# A minibinder against a Burkholderia needle co-chaperone

The starting design is an 89-residue minibinder that lays two helices and their connecting loop against an EscG/YscG/SsaH family type III secretion system needle protein co-chaperone from Burkholderia.

Target sequence: MDYCHDAFTLTAAVLRALCTALPQEQRLAVAEELRVQGERLNESTDESMVRLGGTLSAFAALARGEPDEASAVVRALQPR

Starting design: PSQAMRVIRTIRQNIRELEEAVEMPFPSDERRKMFLVLVLPLISVARVVLRRMLKDPEVTPDEKRKVREILRRLDRFERRVNRMIAALN

Structure prediction before any mutation:
């Protein structure tokens, strides 16, 4: 059983549950915070931190209600 | 339940799940570290929501007390997460 893949899936599930409970204004605030945090990581010289930055961008799309795009980005970022 | 109470319950459940997850076995220290680093933005997101609820006049004083309790729990959790990251460096 591969619990490390489940940890990333858990993160996405946590954000989906939160955003389902939020009105749109709060979802947009969540997305903006995720974007800001993602851009911080994207400035890193560590490629694994840059990959996490991409993951946060996918989560920002999820928070905005764009689940197909978020799922595609998360799938593309997952390790083999 | 009110909108505010639904958000409070969701955030409490999310925190419980994350608190349990950081203690779970991971395939490597690298994978654990990457998850722990990802938890920090999730804490930031929860704070953004909770701080906006504190300013919302439609959120009752009792609900705001619950929000402040959650914010203190998030402070403790963030400190634990940062200690765990430091232990893996």
């Amino acid at each position: 059983m591969d619990y490390c893949h489940d940890a990333f899936t858990l993160t996405a599930a946590v954000l989906r549950a939160l955003c389902t409970a939020l009105p749109q204004e709060q979802r947009l605030a969540v997305a903006e915070e995720l974007r800001v945090q993602g851009e911080r990581l994207n400035e890193s010289t560590d490629e694994s931190m840059v990959r996490l930055g991409g993951t946060l961008s996918a989560f920002a799309a999820l928070a905005r209600g764009e689940p197909d795009e978020a799922s595609a980005v998360v799938r593309a970022l997952q390790p083999r | 339940p009110s909108q505010a109470m639904r958000v409070i319950r969701t955030i409490r459940q999310n925190i419980r799940e994350l608190e349990e997850a950081v203690e779970m076995p991971f395939p490597s220290d690298e994978r654990r570290k990457m998850f722990l680093v990802l938890v920090l933005p999730l804490i930031s997101v929860a704070r953004v929501v909770l701080r906006r609820m504190l300013k919302d006049p439609e959120v009752t004083p009792d609900e705001k007390r619950k929000v402040r309790e959650i914010l203190r729990r998030l402070d403790r959790f963030e400190r634990r997460v940062n200690r765990m990251i430091a232990a893996l460096n």

On the binder's first helix, Val7, Thr10, Ile11 and Asn14 follow the target from Val14 to Leu22. On the second, Met34, Val37 and Leu38 gather around target Leu52, Leu42 meets target Thr11 and Leu15, and Val45 rests against target Val30, Glu33 and Leu34. The loop's Phe26 touches target Cys4.

All structures and binding outcomes here come from computation, not measurement. Each step edits the reference, meaning the best binder so far, and is compared with it.

## The second helix

Step 1. What does L38K+P41V do to binding?

Prediction: The pair is predicted to weaken binding greatly, and the binder can no longer be placed reliably. Leu38 lay among target Phe8, Leu52 and Leu56, so burying a lysine there is a plausible cause, though this step cannot separate the edits.

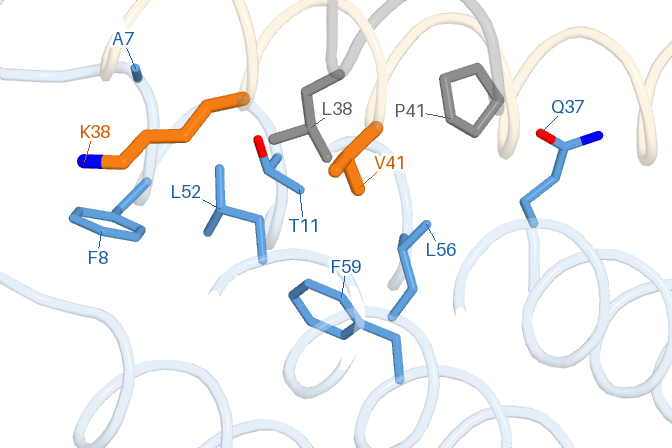
L38K+P41V, with old side chains gray, new ones orange and target residues, including Phe8, Gln37, Leu52 and Leu56, blue. Dashes in these pictures mark polar contacts in a single prediction; the text follows the consensus of the predictions, so the two can differ.

Step 2. How does R31Q+P41V compare?

Prediction: It scores above the starting design and becomes the reference. Val41 keeps proline's contacts with target Gln37 and Leu56, while position 31 trades a faint touch on target His5 for one on Phe8. Removing a mid-helix proline may steady the helix, but either edit could be responsible.

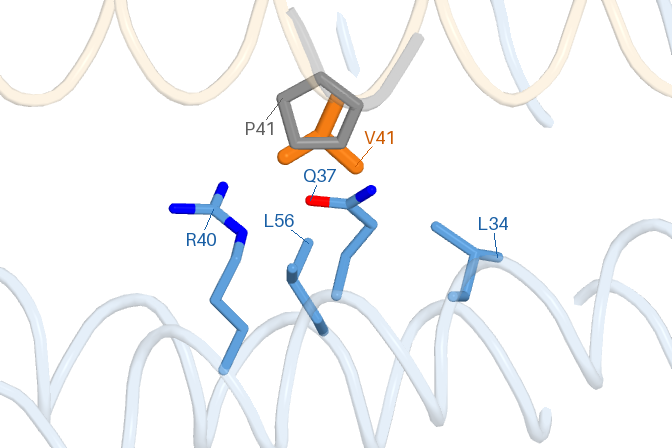
P41V beside target Leu34, Gln37, Arg40 and Leu56.

Step 3. What follows from M34Y?

Prediction: Computed binding is reduced. Met34 lay against target Phe8 and Ser48, whereas tyrosine meets target Met49 and Leu52, and binder Glu30 loses target Ser48. A rigid ring may fit this spot less well than a flexible chain.

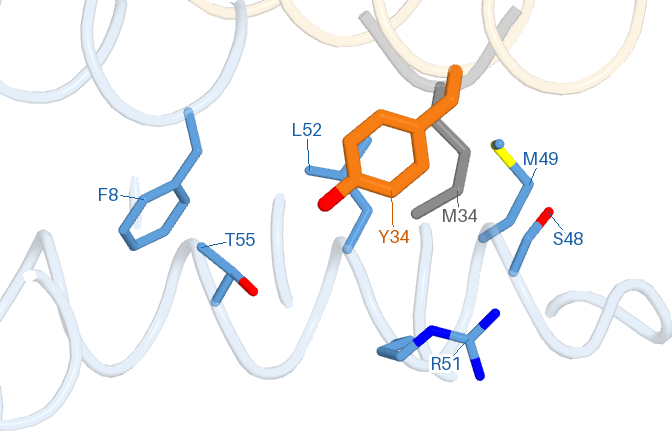
M34Y among target Phe8, Ser48, Met49 and Leu52.

Step 4. And M34E?

Prediction: Modelled binding is essentially unchanged, so Met34 stays. Glutamate keeps target Ser48, gives up Phe8 and forms a salt bridge with target Arg51. The charge pair may offset the lost hydrophobic contact.

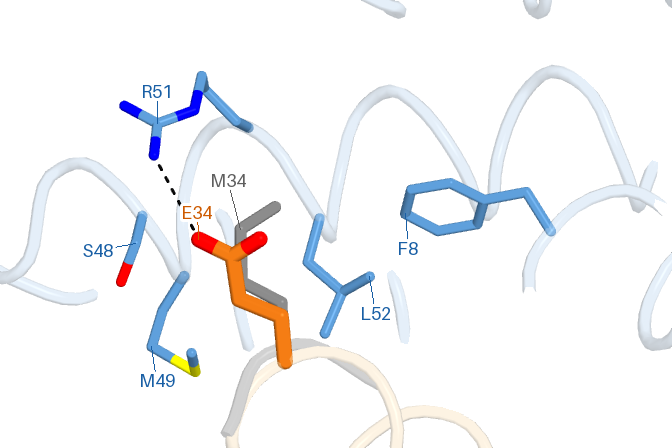
M34E near target Phe8, Ser48 and Arg51.

## The loop and its flanking helices

Step 5. How does E17N+P25Q+R32K fare?

Prediction: The set is predicted to strengthen binding and is carried forward. Asn17 meets target Leu10 as glutamate did, Gln25 grazes target Cys4, and position 32 still has no lasting partner. Binder Met24 newly reaches target Asp6 and Ala7, suggesting a better-seated loop, though no single edit can be credited.

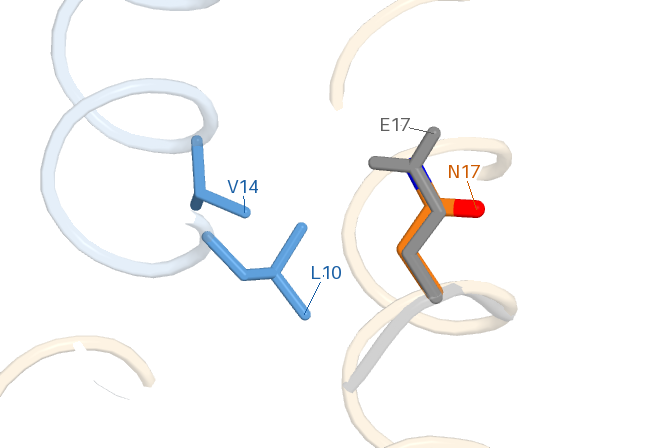
E17N beside target Leu10 and Val14.

Step 6. What is the effect of N14Y+S44N+V49D?

Prediction: It scores far below the reference, with no dependable bound arrangement. Asn14 had hydrogen-bonded to the backbone of target Val14, Ser44 had bonded to target Glu33, and Val49 had covered target Leu22. Crowding by tyrosine or a charge against leucine could each be costly.

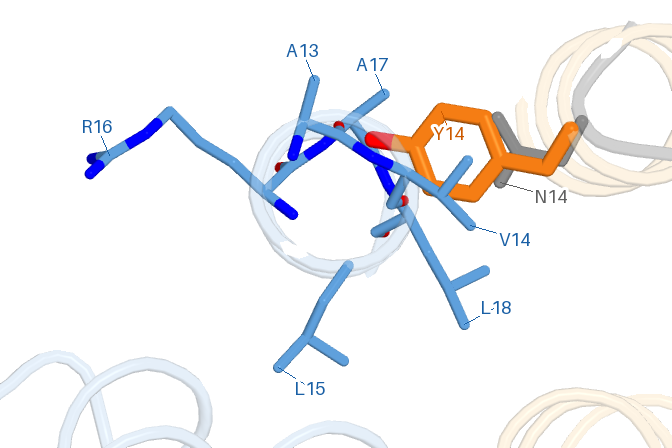
N14Y, laid onto the earlier design's pose, near target Val14, Ala17 and Leu18.

Step 7. Where does M34Y+V37I+L38E land?

Prediction: It is computed to be strongly unfavorable. Tyr34 and Ile37 both touch target Leu52, and Glu38 hydrogen-bonds to target Thr11 but lacks leucine's contact with target Phe59. That bond may not repay burying a charge, and M34Y was already unfavorable alone.

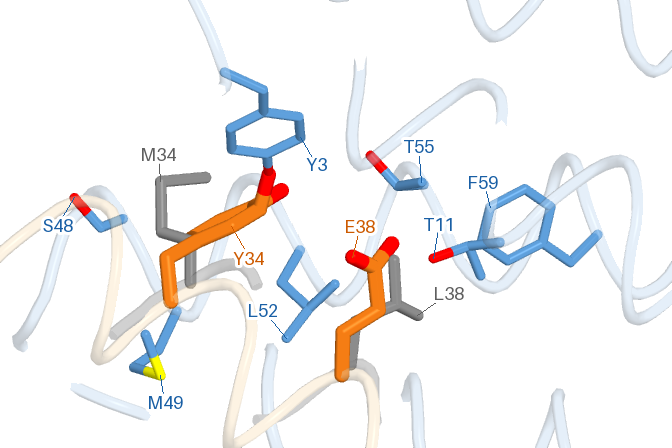
M34Y+L38E among target Thr11, Ser48, Leu52 and Phe59.

Step 8. What happens with A46H?

Prediction: Computed binding is improved, and His46 joins the reference. Alanine made no lasting contact, whereas histidine reaches target Leu18. Binder Leu42 also gains target Val14, and binder Met24 shifts from target Asp6 to Cys4. The larger side chain probably covers surface that alanine left open.

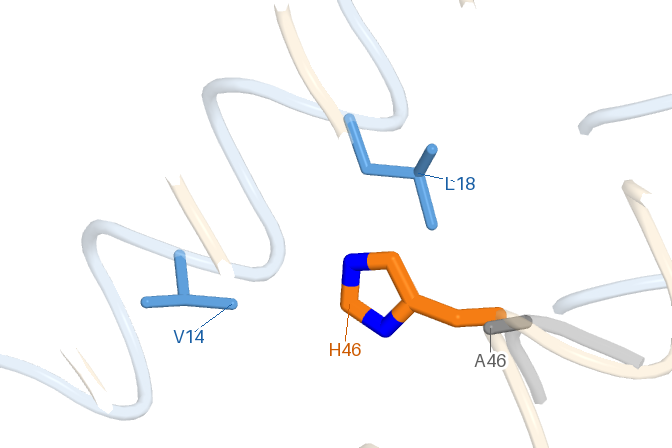
A46H beside target Val14 and Leu18.

Step 9. How does Q31I compare?

Prediction: It scores below the reference. Gln31 by now hydrogen-bonds to the backbone of target Leu77 and leans on target Pro79. Isoleucine's side chain cannot make that bond and only brushes target Tyr3 and Cys4, which likely loosens the hold on the target's tail.

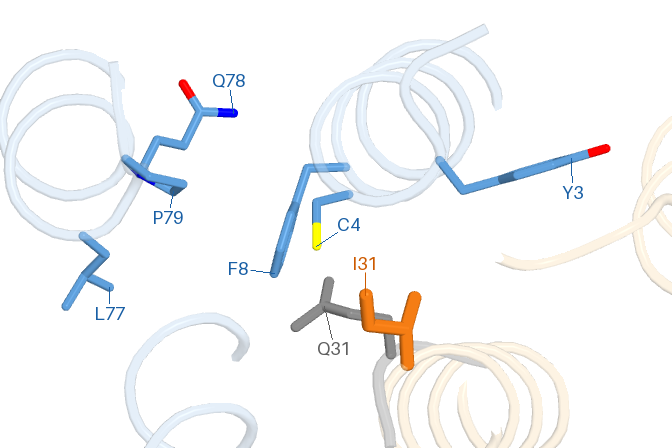
Q31I near target Tyr3, Cys4, Leu77 and Pro79.

Step 10. What does Q25H+F35L+V45F do?

Prediction: The combination is expected to weaken binding. His25 lacks the backbone-to-backbone hydrogen bond that Gln25 made with target Cys4, and Leu35 keeps target Ala7 and Phe8 but loses Thr11. Phe45 has the same partners as valine, yet binder Val7 parts from target Ala21 and Leu22, perhaps displaced by the added bulk.

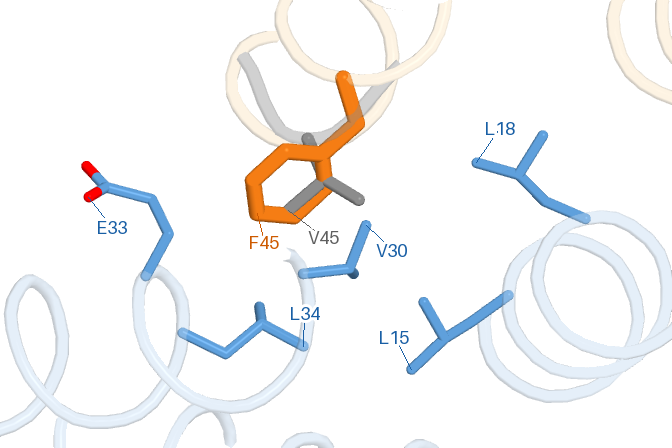
V45F against target Val30, Glu33 and Leu34.

## Around the target's first helix

Step 11. How does Q3S+N14E+E30D fare?

Prediction: Modelled binding is reduced. Ser3 loses target Pro23, and Asp30 loses a hydrogen bond to target Ser48, although it also escapes the like charge of target Asp46. Glu14 bonds to the target backbone at Leu18 instead of Val14. The shorter side chains at 3 and 30 may simply lack reach.

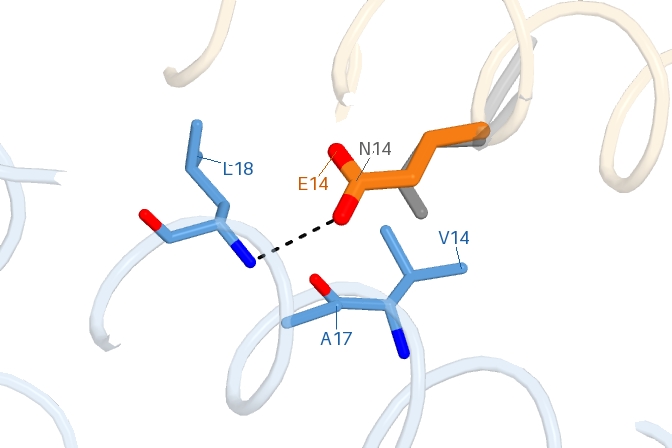
N14E beside target Val14, Ala17 and Leu18.

Step 12. What comes of L18I?

Prediction: The edit is computed to be unfavorable. Both isomers touch target Val14, but binder Asn17, Met24 and Phe26 lose target Leu10, Cys4 and Ala7, respectively. Despite new contacts elsewhere, the altered shape may unsettle the nearby loop.

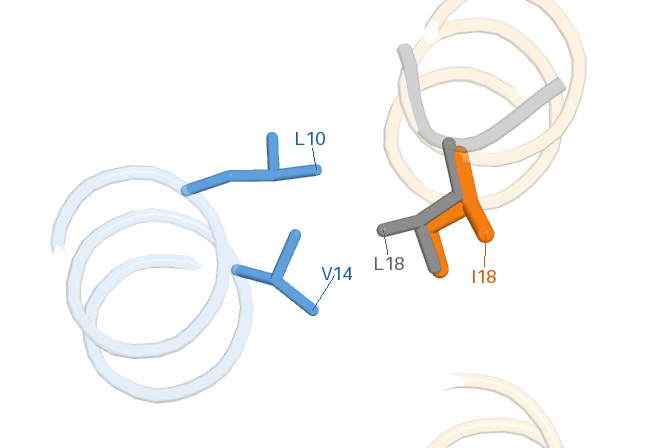
L18I near target Leu10 and Val14.

Step 13. And Q25A+L42Y?

Prediction: The pair scores below the reference. Tyr42 keeps target Thr11 and Val14, adds Leu15 and hydrogen-bonds to the Thr11 backbone. However, binder positions 25 and 31 lose their bonds to target Cys4 and Leu77, which may outweigh those gains.

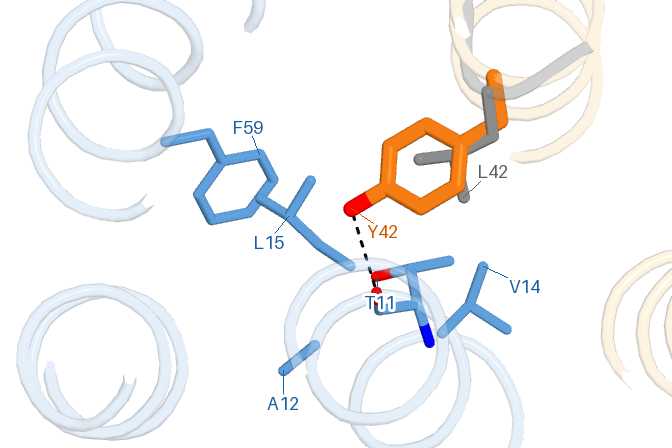
L42Y among target Thr11, Val14, Leu15 and Phe59.

Step 14. What does M34Y do in the present reference?

Prediction: It is again predicted to weaken binding. Tyrosine keeps target Phe8, Ser48 and Leu52, adds Met49 and hydrogen-bonds to Thr55, but gives up Leu77. Binder Pro27 loses target Pro79, and binder Glu30 its bond to target Ser48, so the ring seems to fit at its neighbors' expense.

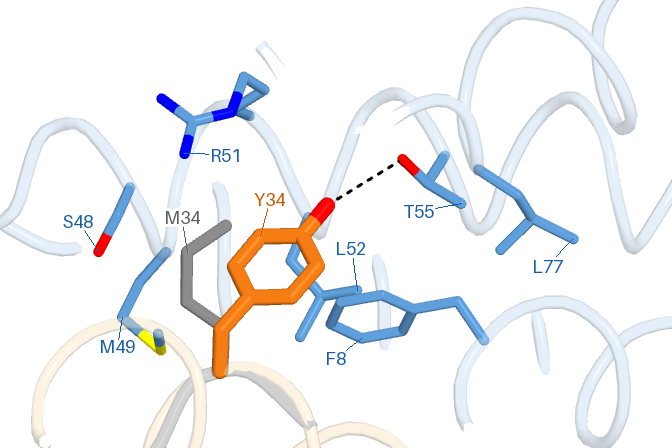
M34Y among target Phe8, Ser48, Leu52, Thr55 and Leu77.

Step 15. Where does L18K+L38F+L42V land?

Prediction: Computed binding is sharply reduced. Lys18 leaves target Val14 to bond with target Thr11, and Val42 only skims both. Phe38 adds target Leu52, Leu56 and Phe59, but the thinner hydrophobic cover over target Val14 may matter more.

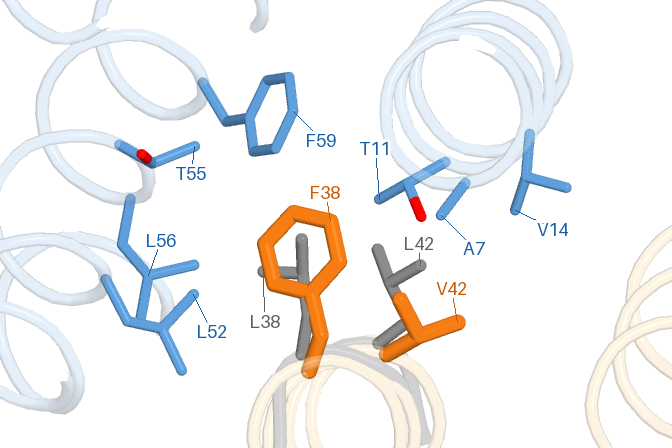
L38F+L42V near target Thr11, Val14, Leu52, Leu56 and Phe59.

Step 16. What is the effect of H46M?

Prediction: It scores about level with the reference, and His46 stays. Methionine touches target Leu18 more lightly than histidine does, and binder Met24 loses target Cys4. The contacts do not explain why this costs so little.

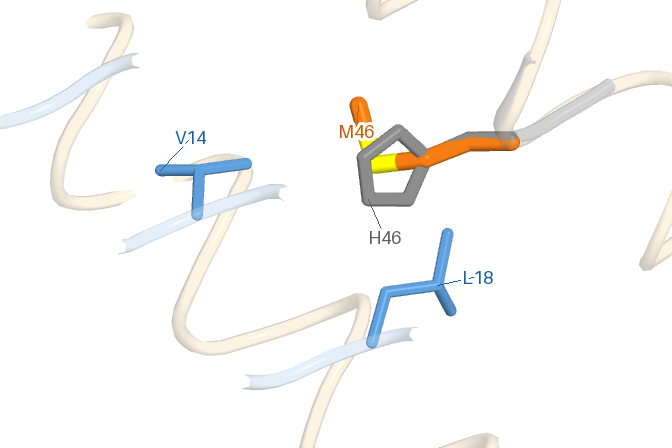
H46M beside target Val14 and Leu18.

Step 17. How does L18E compare?

Prediction: It is computed to be unfavorable. Glutamate hardly reaches target Val14, where leucine rested, and binder Asn17, Met24 and Phe26 lose the same contacts as with L18I. Both leucine's shape and its nonpolar character appear to count.

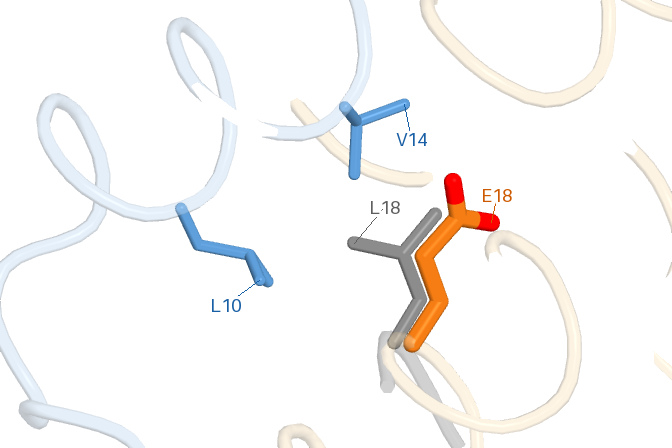
L18E near target Leu10 and Val14.

## The whole interface

The best design is the reference set in step 8. It carries E17N+P25Q+R31Q+R32K+P41V+A46H and scores far above the start, with a confidently modelled interface.

Final design: PSQAMRVIRTIRQNIRNLEEAVEMQFPSDEQKKMFLVLVLVLISVHRVVLRRMLKDPEVTPDEKRKVREILRRLDRFERRVNRMIAALN

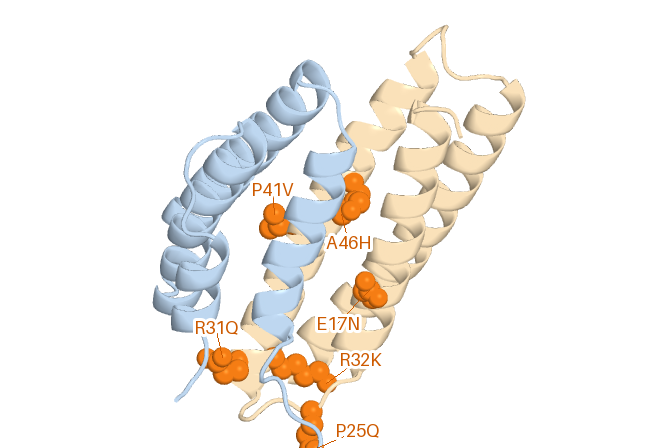
The final complex, with the target pale blue, the binder pale orange and side chains that differ from the start as orange spheres.

The predictions favor a hydrophobic center on the binder: Leu18 and Leu42 over target Val14, Phe35 and Leu38 at target Thr11, and flexible Met34 between target Phe8 and Leu52. Binder Val41, Val45 and Val49 extend this surface, and position 46 does best with enough length to approach target Leu18, as histidine or methionine.

At the rim, the favored design hydrogen-bonds to the target backbone through the side chains of binder Asn14 and Gln31 and the main chain of Gln25. Charge is tolerated at binder position 34, where glutamate can pair with target Arg51.

Single edits predict a cost for tyrosine at 34, isoleucine at 31, and isoleucine or glutamate at 18. Combined edits argue, less firmly, against charges at 38 and 49 and large rings at 14, 42 and 45. Added local contact is not expected to help when it costs the binder its hold on the target's two ends.